# Tuning a nanobody against a Treponema NUDIX domain protein, one edit at a time

The target was a NUDIX domain-containing protein from Treponema, possibly only one domain of the full protein. NUDIX proteins are a broad family, many of whose members hydrolyse nucleotide-like molecules. The binder was a nanobody, a small single-domain antibody that meets its target mainly through three loops, CDR1, CDR2 and CDR3. Both chains are numbered sequentially from their first residue, so the nanobody numbers do not follow an antibody numbering scheme.

Target sequence: MRKYKGAGIALFQKQDNDYTILLGKRTIKPNKGKWSIPGGGFEKTDNSLFETAIRELREETGINLSNSVNEKKAIICSFHYPCFEWKTFMFEVASDFHVPERFCYEFSEIKFISLKDIHQYKLAFGVRKEIKKFLIQLYVE

Starting binder sequence: QVQLQESGGGLVQAGGSLRLSCAASGNSIKHLFMGWYRQAPGKEREFVAAIDSEDDTYYADSVKGRFTISRDNAKNTVYLQMNSLKPEDTAVYYCASLFTGYWGQGTQVTVSS

In silico complex, binder last:
């Protein structure tokens, strides 16, 4: 049975005493008007879901992490449903990390959003679980 | 911004129960992601349990079925009910606000055999 497979990258950044997450406000369906992490479907040219996530991040935001992150160091949030598989790879970036000014038409806005304010935003499916998993693991020593 | 004060720790026999409380002041917990971590001497700090603003709960495998996290927004307090305690549960237990990284000072739980 064929399953839809997809992946994305969640980037977290510490600003003073607050963590922030990079989200984009979608302009197209599904989830038009909701904030989501960059990501998309597996393609034949991808050798892994991680490569899917890296490719989609670059295509949608202009961010190139290919040589900047280690997949083995990612915190991974997995979603498994009938005919659906998804992995979100989560990384912390430096406090001076900057999002390129140009990004794909799928987002009207891309920015780091403070986690303490996250309840004020309409979030795409799965984003809350991703945030919580990151935070739970962040404080393990 | 938020101050956290744990209470309810102490000495208990294996198989016994304790209830820890985490009273918050300075800000409301109603939108916060609150949790408990623990650290035994010479070991890394580990996750115990957490509860979010929708009352979804999260547990480490080692405590599932024995520990229950809950909260009372009116009292601005988070609770950890610990049942069927084992000597391996001996640790300092810390309350935390995971969105903001604020921690309490910790409360000692000692489980004797």
């Amino acid at each position: 049975m064929r399953k839809y497979k997809g992946a994305g990258i969640a980037l977290f950044q510490k600003q003073d005493n607050d963590y922030t997450i990079l989200l984009g406000k979608r302009t197209i369906k599904p989830n038009k008007g909701k904030w989501s992490i960059p990501g998309g479907g597996f393609e034949k040219t991808d050798n892994s879901l991680f490569e899917t996530a890296i490719r989609e991040l670059r295509e949608e935001t202009g961010i190139n992490l290919s040589n900047s992150v280690n997949e083995k160091k990612a915190i991974i949030c997995s979603f498994h449903y009938p005919c659906f598989e998804w992995k979100t790879f989560m990384f912390e970036v430096a406090s001076d990390f900057h999002v390129p000014e140009r990004f794909c038409y799928e987002f009207s806005e891309i920015k780091f959003i403070s986690l303490k304010d996250i309840h004020q935003y309409k979030l795409a499916f799965g984003v809350r679980k991703e945030i919580k998993k990151f935070l739970i693991q962040l404080y393990v020593e | 911004q938020v101050q956290l004060q744990e209470s309810g720790g102490g000495l208990v026999q294996a198989g016994g129960s304790l209830r820890l409380s985490c009273a918050a002041s300075g800000n409301s917990i109603k939108h916060l992601f609150m949790g408990w971590y623990r650290q035994a001497p010479g070991k890394e700090r580990e996750f115990v349990a957490a509860i979010d603003s929708e009352d979804d709960t999260y547990y480490a495998d080692s405590v599932k079925g024995r520990f229950t996290i809950s909260r009372d927004n009116a009292k601005n307090t988070v609770y950890l009910q610990m049942n069927s305690l084992k000597p391996e549960d001996t640790a300092v237990y810390y309350c935390a606000s995971l969105f903001t990284g604020y921690w309490g000072q910790g409360t000692q739980v000692t489980v004797s055999s």

All structures and rankings described here were computed, and no binding was measured in a laboratory; whether any of these designs really binds is unknown.

In the starting model, the nanobody sat against the target's C-terminal helix and the short tail after it. The surface there was mixed. Leu115, Leu135, Ile136 and Tyr139 of the target offered greasy contacts, while Lys116 and Lys132 brought positive charge and Glu141 a negative one. From CDR1, the binder's Phe33 lay on Lys132, Leu135 and Ile136, and its His31 touched His119. From CDR2, Tyr58 rested on Lys132 and Ile136, and Asp52 formed a salt bridge with Lys132. From CDR3, Leu98 covered Leu135, Ile136 and Tyr139, Phe99 reached Leu115 and Leu135, and Thr100 met Lys116. The framework helped too: the side chains of Tyr37 and Arg45 hydrogen-bonded to the target's backbone at Ile136 and Tyr139, and Arg45 also paired with Glu141.

Each mutant below was built on the best design so far and compared with it.

1. The mutant carried F33W, in CDR1. It was scored against the best design so far, here the starting design, and its predicted binding was judged far worse. Phe33 had been lying across the target's Lys132, Leu135 and Ile136. With tryptophan there, the modelling no longer settled on a trustworthy arrangement of the two proteins. Tryptophan is also aromatic but larger, so a likely reason is that this spot had no room for the extra bulk. The starting design was kept.

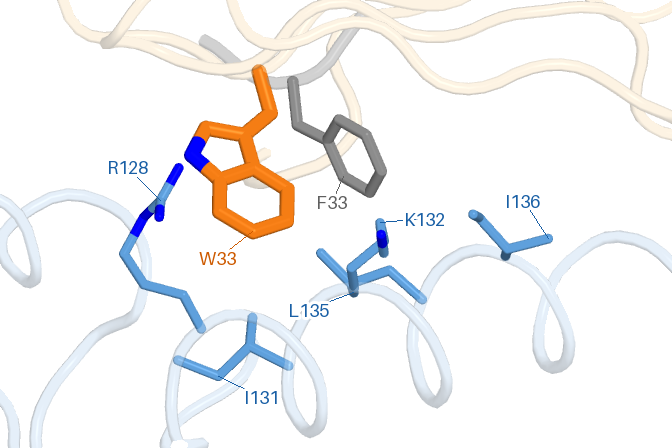
Close-up of F33W, with the old side chain in gray, the new one in orange and the target's Arg128, Ile131, Lys132, Leu135 and Ile136 in blue. Each close-up shows one of several predicted models, with close polar atoms joined by dashes; some don't hold up in repeat predictions, and the text doesn't count them.

2. The next edit was L98F, in CDR3. With it introduced into the binder, binding to the target was predicted to weaken greatly. Leu98 had covered the target's Leu135, Ile136 and Tyr139, and its backbone had hydrogen-bonded to Tyr139. The phenylalanine version gave no dependable model of the complex, so none of those contacts could be relied on. Both residues are greasy, which suggests that size rather than polarity was the problem. The starting design stayed in place.

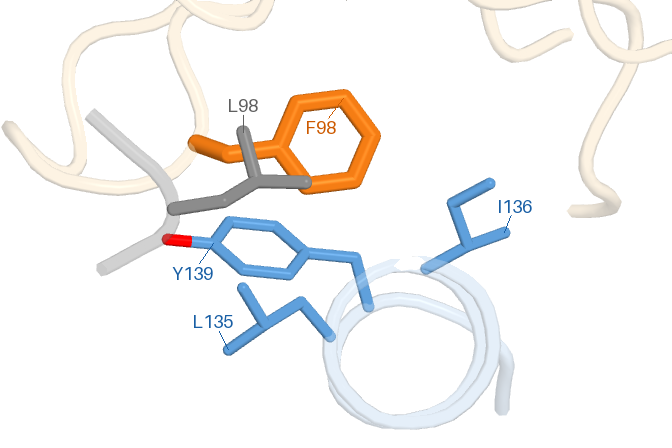
Close-up of L98F, with the target's Leu135, Ile136 and Tyr139.

3. G101L changed a glycine near the end of CDR3. With this edit engineered in, the target was predicted to find the binder a far looser partner. Gly101 had made only marginal contact with the target's Tyr139. Leucine in its place left the predicted complex without a reliable arrangement. Glycine has no side chain, so the added bulk may simply not have been tolerated here. The starting design was again carried forward.

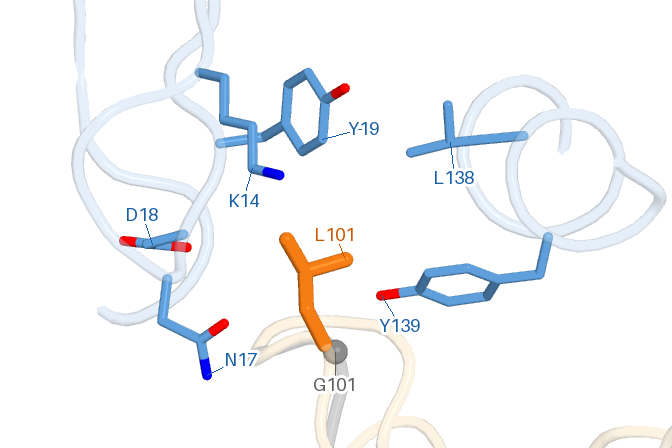
Close-up of G101L, with the target's Lys14, Asn17, Asp18, Tyr19, Leu138 and Tyr139.

4. T100I replaced a small polar residue in CDR3 with a greasy one. With T100I, the binder was predicted to hold the target less tightly. Thr100 had rested on the target's Lys116. Ile100 gave up that contact and only grazed Asn17, Asp18 and Tyr139. Elsewhere, the binder's Tyr58 gained a hydrogen bond to Lys132, but this did not rescue the ranking. A non-polar side chain is probably a poor match for surroundings that include a lysine, an asparagine and an aspartate. The edit was dropped.

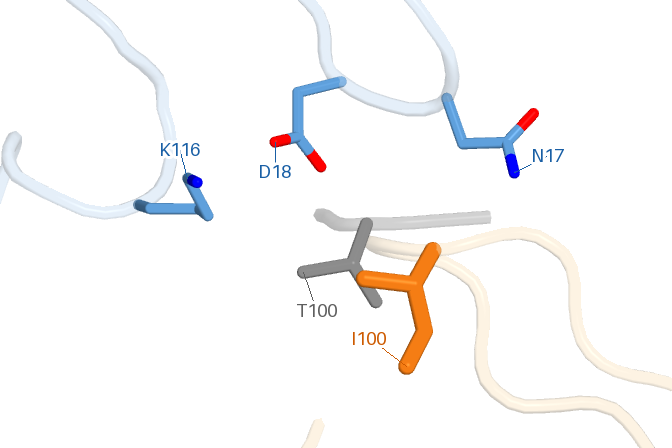
Close-up of T100I, with the target's Asn17, Asp18 and Lys116.

5. T100H tested the same CDR3 position with a larger side chain that is still polar. Engineered into the best design so far, it was predicted to preserve binding, with no clear change either way. His100 kept the contact with the target's Lys116 that Thr100 had made. That retained contact, and a side chain that remained polar, plausibly explain why little changed. With no predicted gain, the edit was not adopted.

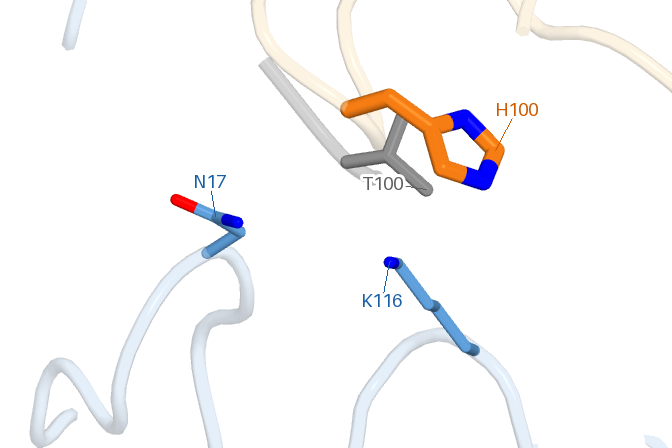
Close-up of T100H, with the target's Asn17 and Lys116.

6. D55G removed an acidic side chain from CDR2. The mutant was scored against the best design so far, and its predicted binding was judged better. Neither Asp55 nor Gly55 had a steady contact with the target. The visible changes were in CDR3, where Phe99 gained a backbone-to-backbone hydrogen bond with the target's Tyr19 and began to rest on Lys116. How an edit in CDR2 might have brought this about is not clear from the contacts. D55G was adopted, and the mutants that follow were built on it.

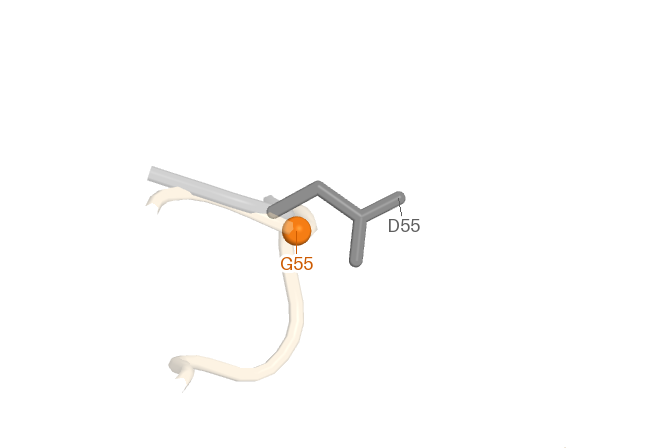
Close-up of D55G, where no target residue lies close enough to be drawn.

7. A50I enlarged a small residue at the start of CDR2. With it introduced into the binder, binding was predicted to weaken. Ala50 had no steady contact, whereas Ile50 reached the target's Lys132 and Ile136. The binder's Glu54 and Asp56 also engaged Arg128, Asp56 through a salt bridge. Against this, Phe33 and Leu98 lost their contacts with Ile136, and Tyr58 lost its contact with Lys132. The larger side chain may have competed for space with these neighbors, Tyr58 among them. The D55G design remained the best so far.

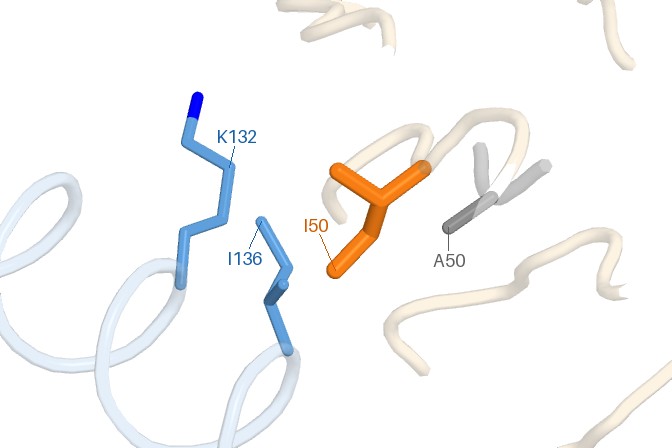
Close-up of A50I, with the target's Lys132 and Ile136.

8. F33L returned to the CDR1 position, this time with a smaller, non-aromatic side chain. With it engineered in, the target was predicted to find the binder a much looser partner. Phe33 had again been lying on the target's Lys132, Leu135 and Ile136, and no dependable arrangement emerged once leucine replaced it. Tryptophan had fared just as badly here, so the site appears to need both an aromatic ring and the particular size of phenylalanine. The edit was discarded.

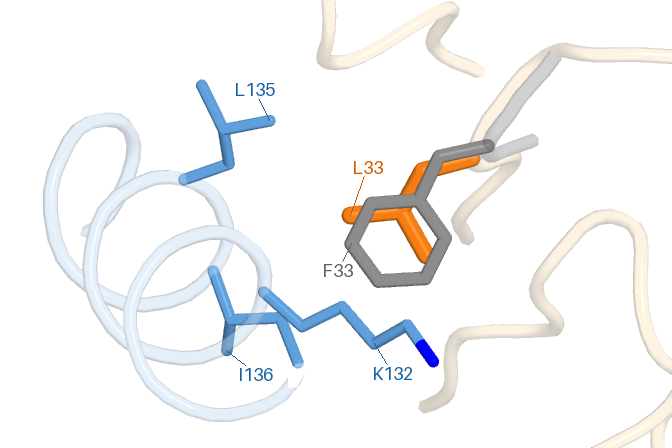
Close-up of F33L, with the target's Lys132, Leu135 and Ile136.

9. K30D reversed a charge in CDR1. With K30D, the binder was predicted to hold the target about as tightly as before. Neither Lys30 nor Asp30 had a steady contact with the target, and no other contacts shifted. The residue probably sat too far from the interface for its charge to matter much. The edit was not carried forward.

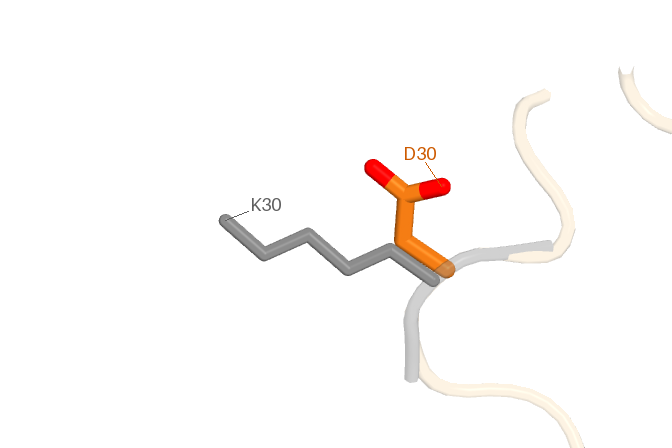
Close-up of K30D, where no target residue lies close enough to be drawn.

10. Y58I replaced a large aromatic residue in CDR2 with a more compact, greasy one. Engineered into the best design so far, it was predicted to tighten binding. Ile58 rested on the same two target residues as Tyr58, Lys132 and Ile136. Asp52 no longer rested against Lys132, but this loss did not outweigh the predicted gain. A compact non-polar side chain may suit Ile136 and the carbon chain of the lysine better than a bulky tyrosine. The best design so far now carried D55G and Y58I.

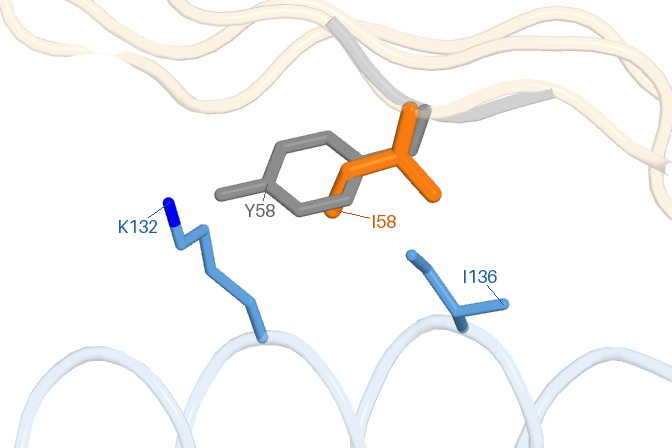
Close-up of Y58I, with the target's Lys132 and Ile136.

11. F99L shortened a greasy side chain in CDR3. The mutant was scored against the best design so far, and its predicted binding was judged worse. Phe99 had touched the target's Leu115, Lys116 and Leu135 and shared a backbone-to-backbone hydrogen bond with Tyr19. Leu99 kept the two leucines but lost Lys116 and the bond. Phe33 also shifted from Leu135 and Ile136 to Ile131, and Arg45 lost a backbone bond with Glu141. A new salt bridge between Asp52 and Arg128 did not make up for this. The smaller side chain probably filled the site less well. The edit was rejected.

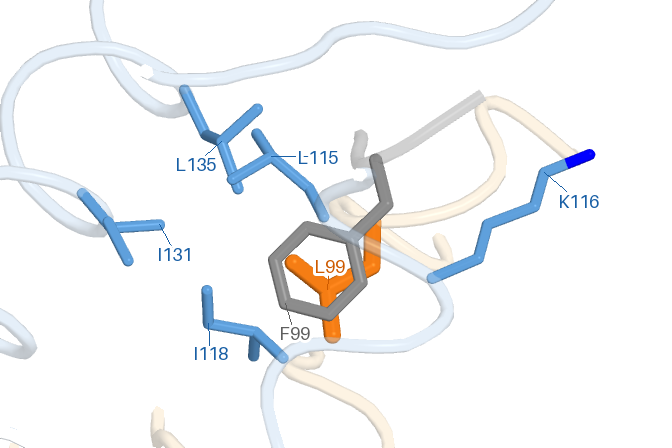
Close-up of F99L, with the target's Leu115, Lys116, Ile118, Ile131 and Leu135.

12. H31Y placed a larger aromatic residue in CDR1. With it introduced into the binder, binding was predicted to weaken greatly. Tyr31 still touched the target's His119, as His31 had, and Asp52 regained contact with Lys132. Phe99 did lose its backbone bond with Tyr19, but the contacts do not fully account for so large a drop. His31 was kept.

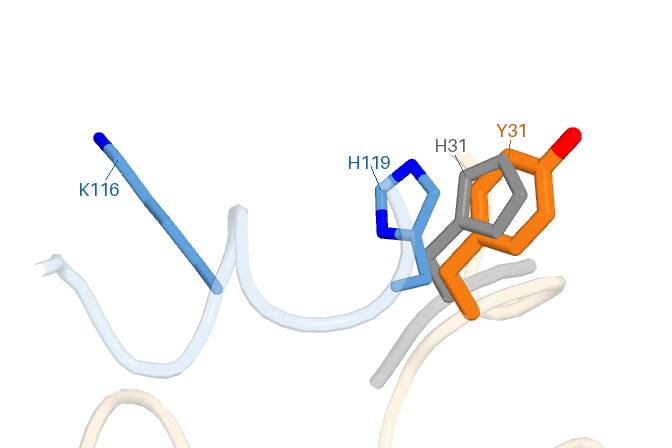
Close-up of H31Y, with the target's Lys116 and His119.

13. I58F put an aromatic ring back into CDR2 at position 58, without tyrosine's hydroxyl. With it engineered in, the target was predicted to find the binder a far looser partner. Phe58 rested on Lys132 and Ile136 just as Ile58 had, and Asp52 gained contact with Lys132. The list of contacts therefore does not show what went wrong. Since tyrosine had also ranked below isoleucine here, the bulk of a ring may be the shared drawback. Ile58 stayed.

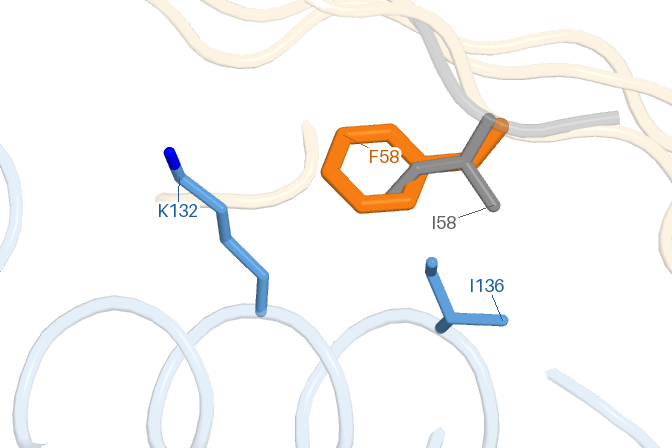
Close-up of I58F, with the target's Lys132 and Ile136.

14. L98F was tried again in CDR3, now alongside D55G and Y58I. With L98F, the binder was predicted to hold the target far less tightly. This time the model was clear: Phe98 kept every contact of Leu98, with Leu135, Ile136 and Tyr139, including the backbone hydrogen bond to Tyr139. The contacts leave the drop unexplained, although the larger ring remains a plausible cause, as before. Leu98 was retained.

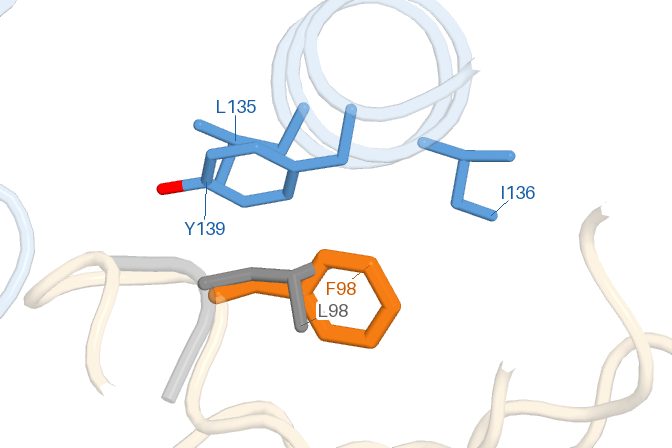
Close-up of L98F on the later design, with the target's Leu135, Ile136 and Tyr139.

15. A50I was also repeated in CDR2, now with isoleucine rather than tyrosine at position 58. Engineered into the best design so far, it was predicted to tighten binding. Ala50 had only grazed the target's Ile136, while Ile50 rested on both Lys132 and Ile136. Phe33 and Asp52 gained contact with Arg128, and Phe33 also reached Ile131. Phe33 and Leu98 again gave up Ile136, and Arg45 lost a backbone bond with Glu141. The more compact Ile58 may have left room for the larger residue at position 50. A50I was adopted.

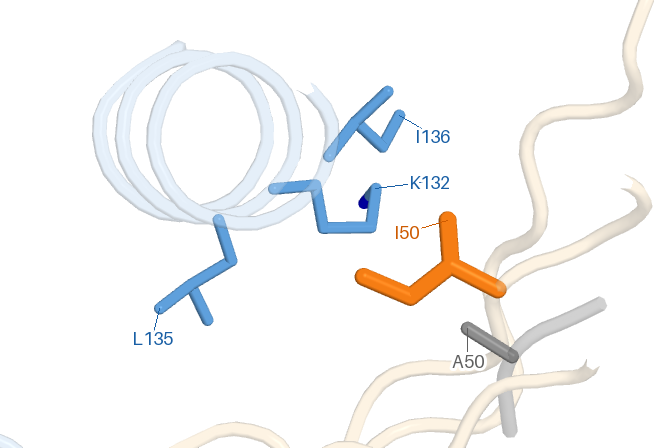
Close-up of A50I on the later design, with the target's Lys132, Leu135 and Ile136.

The best design overall was therefore the one carrying D55G/Y58I/A50I, which was predicted to bind far better than the starting design.

Final binder sequence: QVQLQESGGGLVQAGGSLRLSCAASGNSIKHLFMGWYRQAPGKEREFVAIIDSEGDTIYADSVKGRFTISRDNAKNTVYLQMNSLKPEDTAVYYCASLFTGYWGQGTQVTVSS

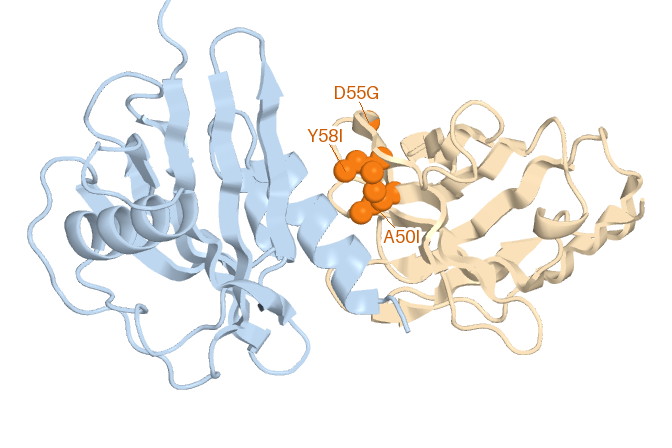
The whole final complex, with the target in pale blue, the binder in pale orange and the side chains that differ from the start as orange spheres.

Taken together, the predictions favor a binder that covers the greasy face of the C-terminal helix with closely fitted side chains and places acids near its positive charges. Position 33 needs phenylalanine, since both a larger and a smaller replacement ranked far worse. Position 98 favors leucine over phenylalanine, and position 99 favors phenylalanine over leucine. Position 58 wants compact, greasy isoleucine rather than an aromatic ring, and isoleucine at position 50 was predicted to help only once that change was in place. Around the edge, Asp52 and Asp56 form salt bridges with the target's Arg128 in the final model, and Asp52 also pairs with Lys132, so these acids look worth keeping, though neither was varied. Position 100, beside Lys116, accepts threonine or histidine but not isoleucine. Histidine at position 31 and glycine at position 101 are best left alone, at least in place of the larger residues tried. Glycine at position 55 was favored for reasons the contacts do not show. The main things to avoid are extra bulk where the fit is already close and a greasy side chain at position 100.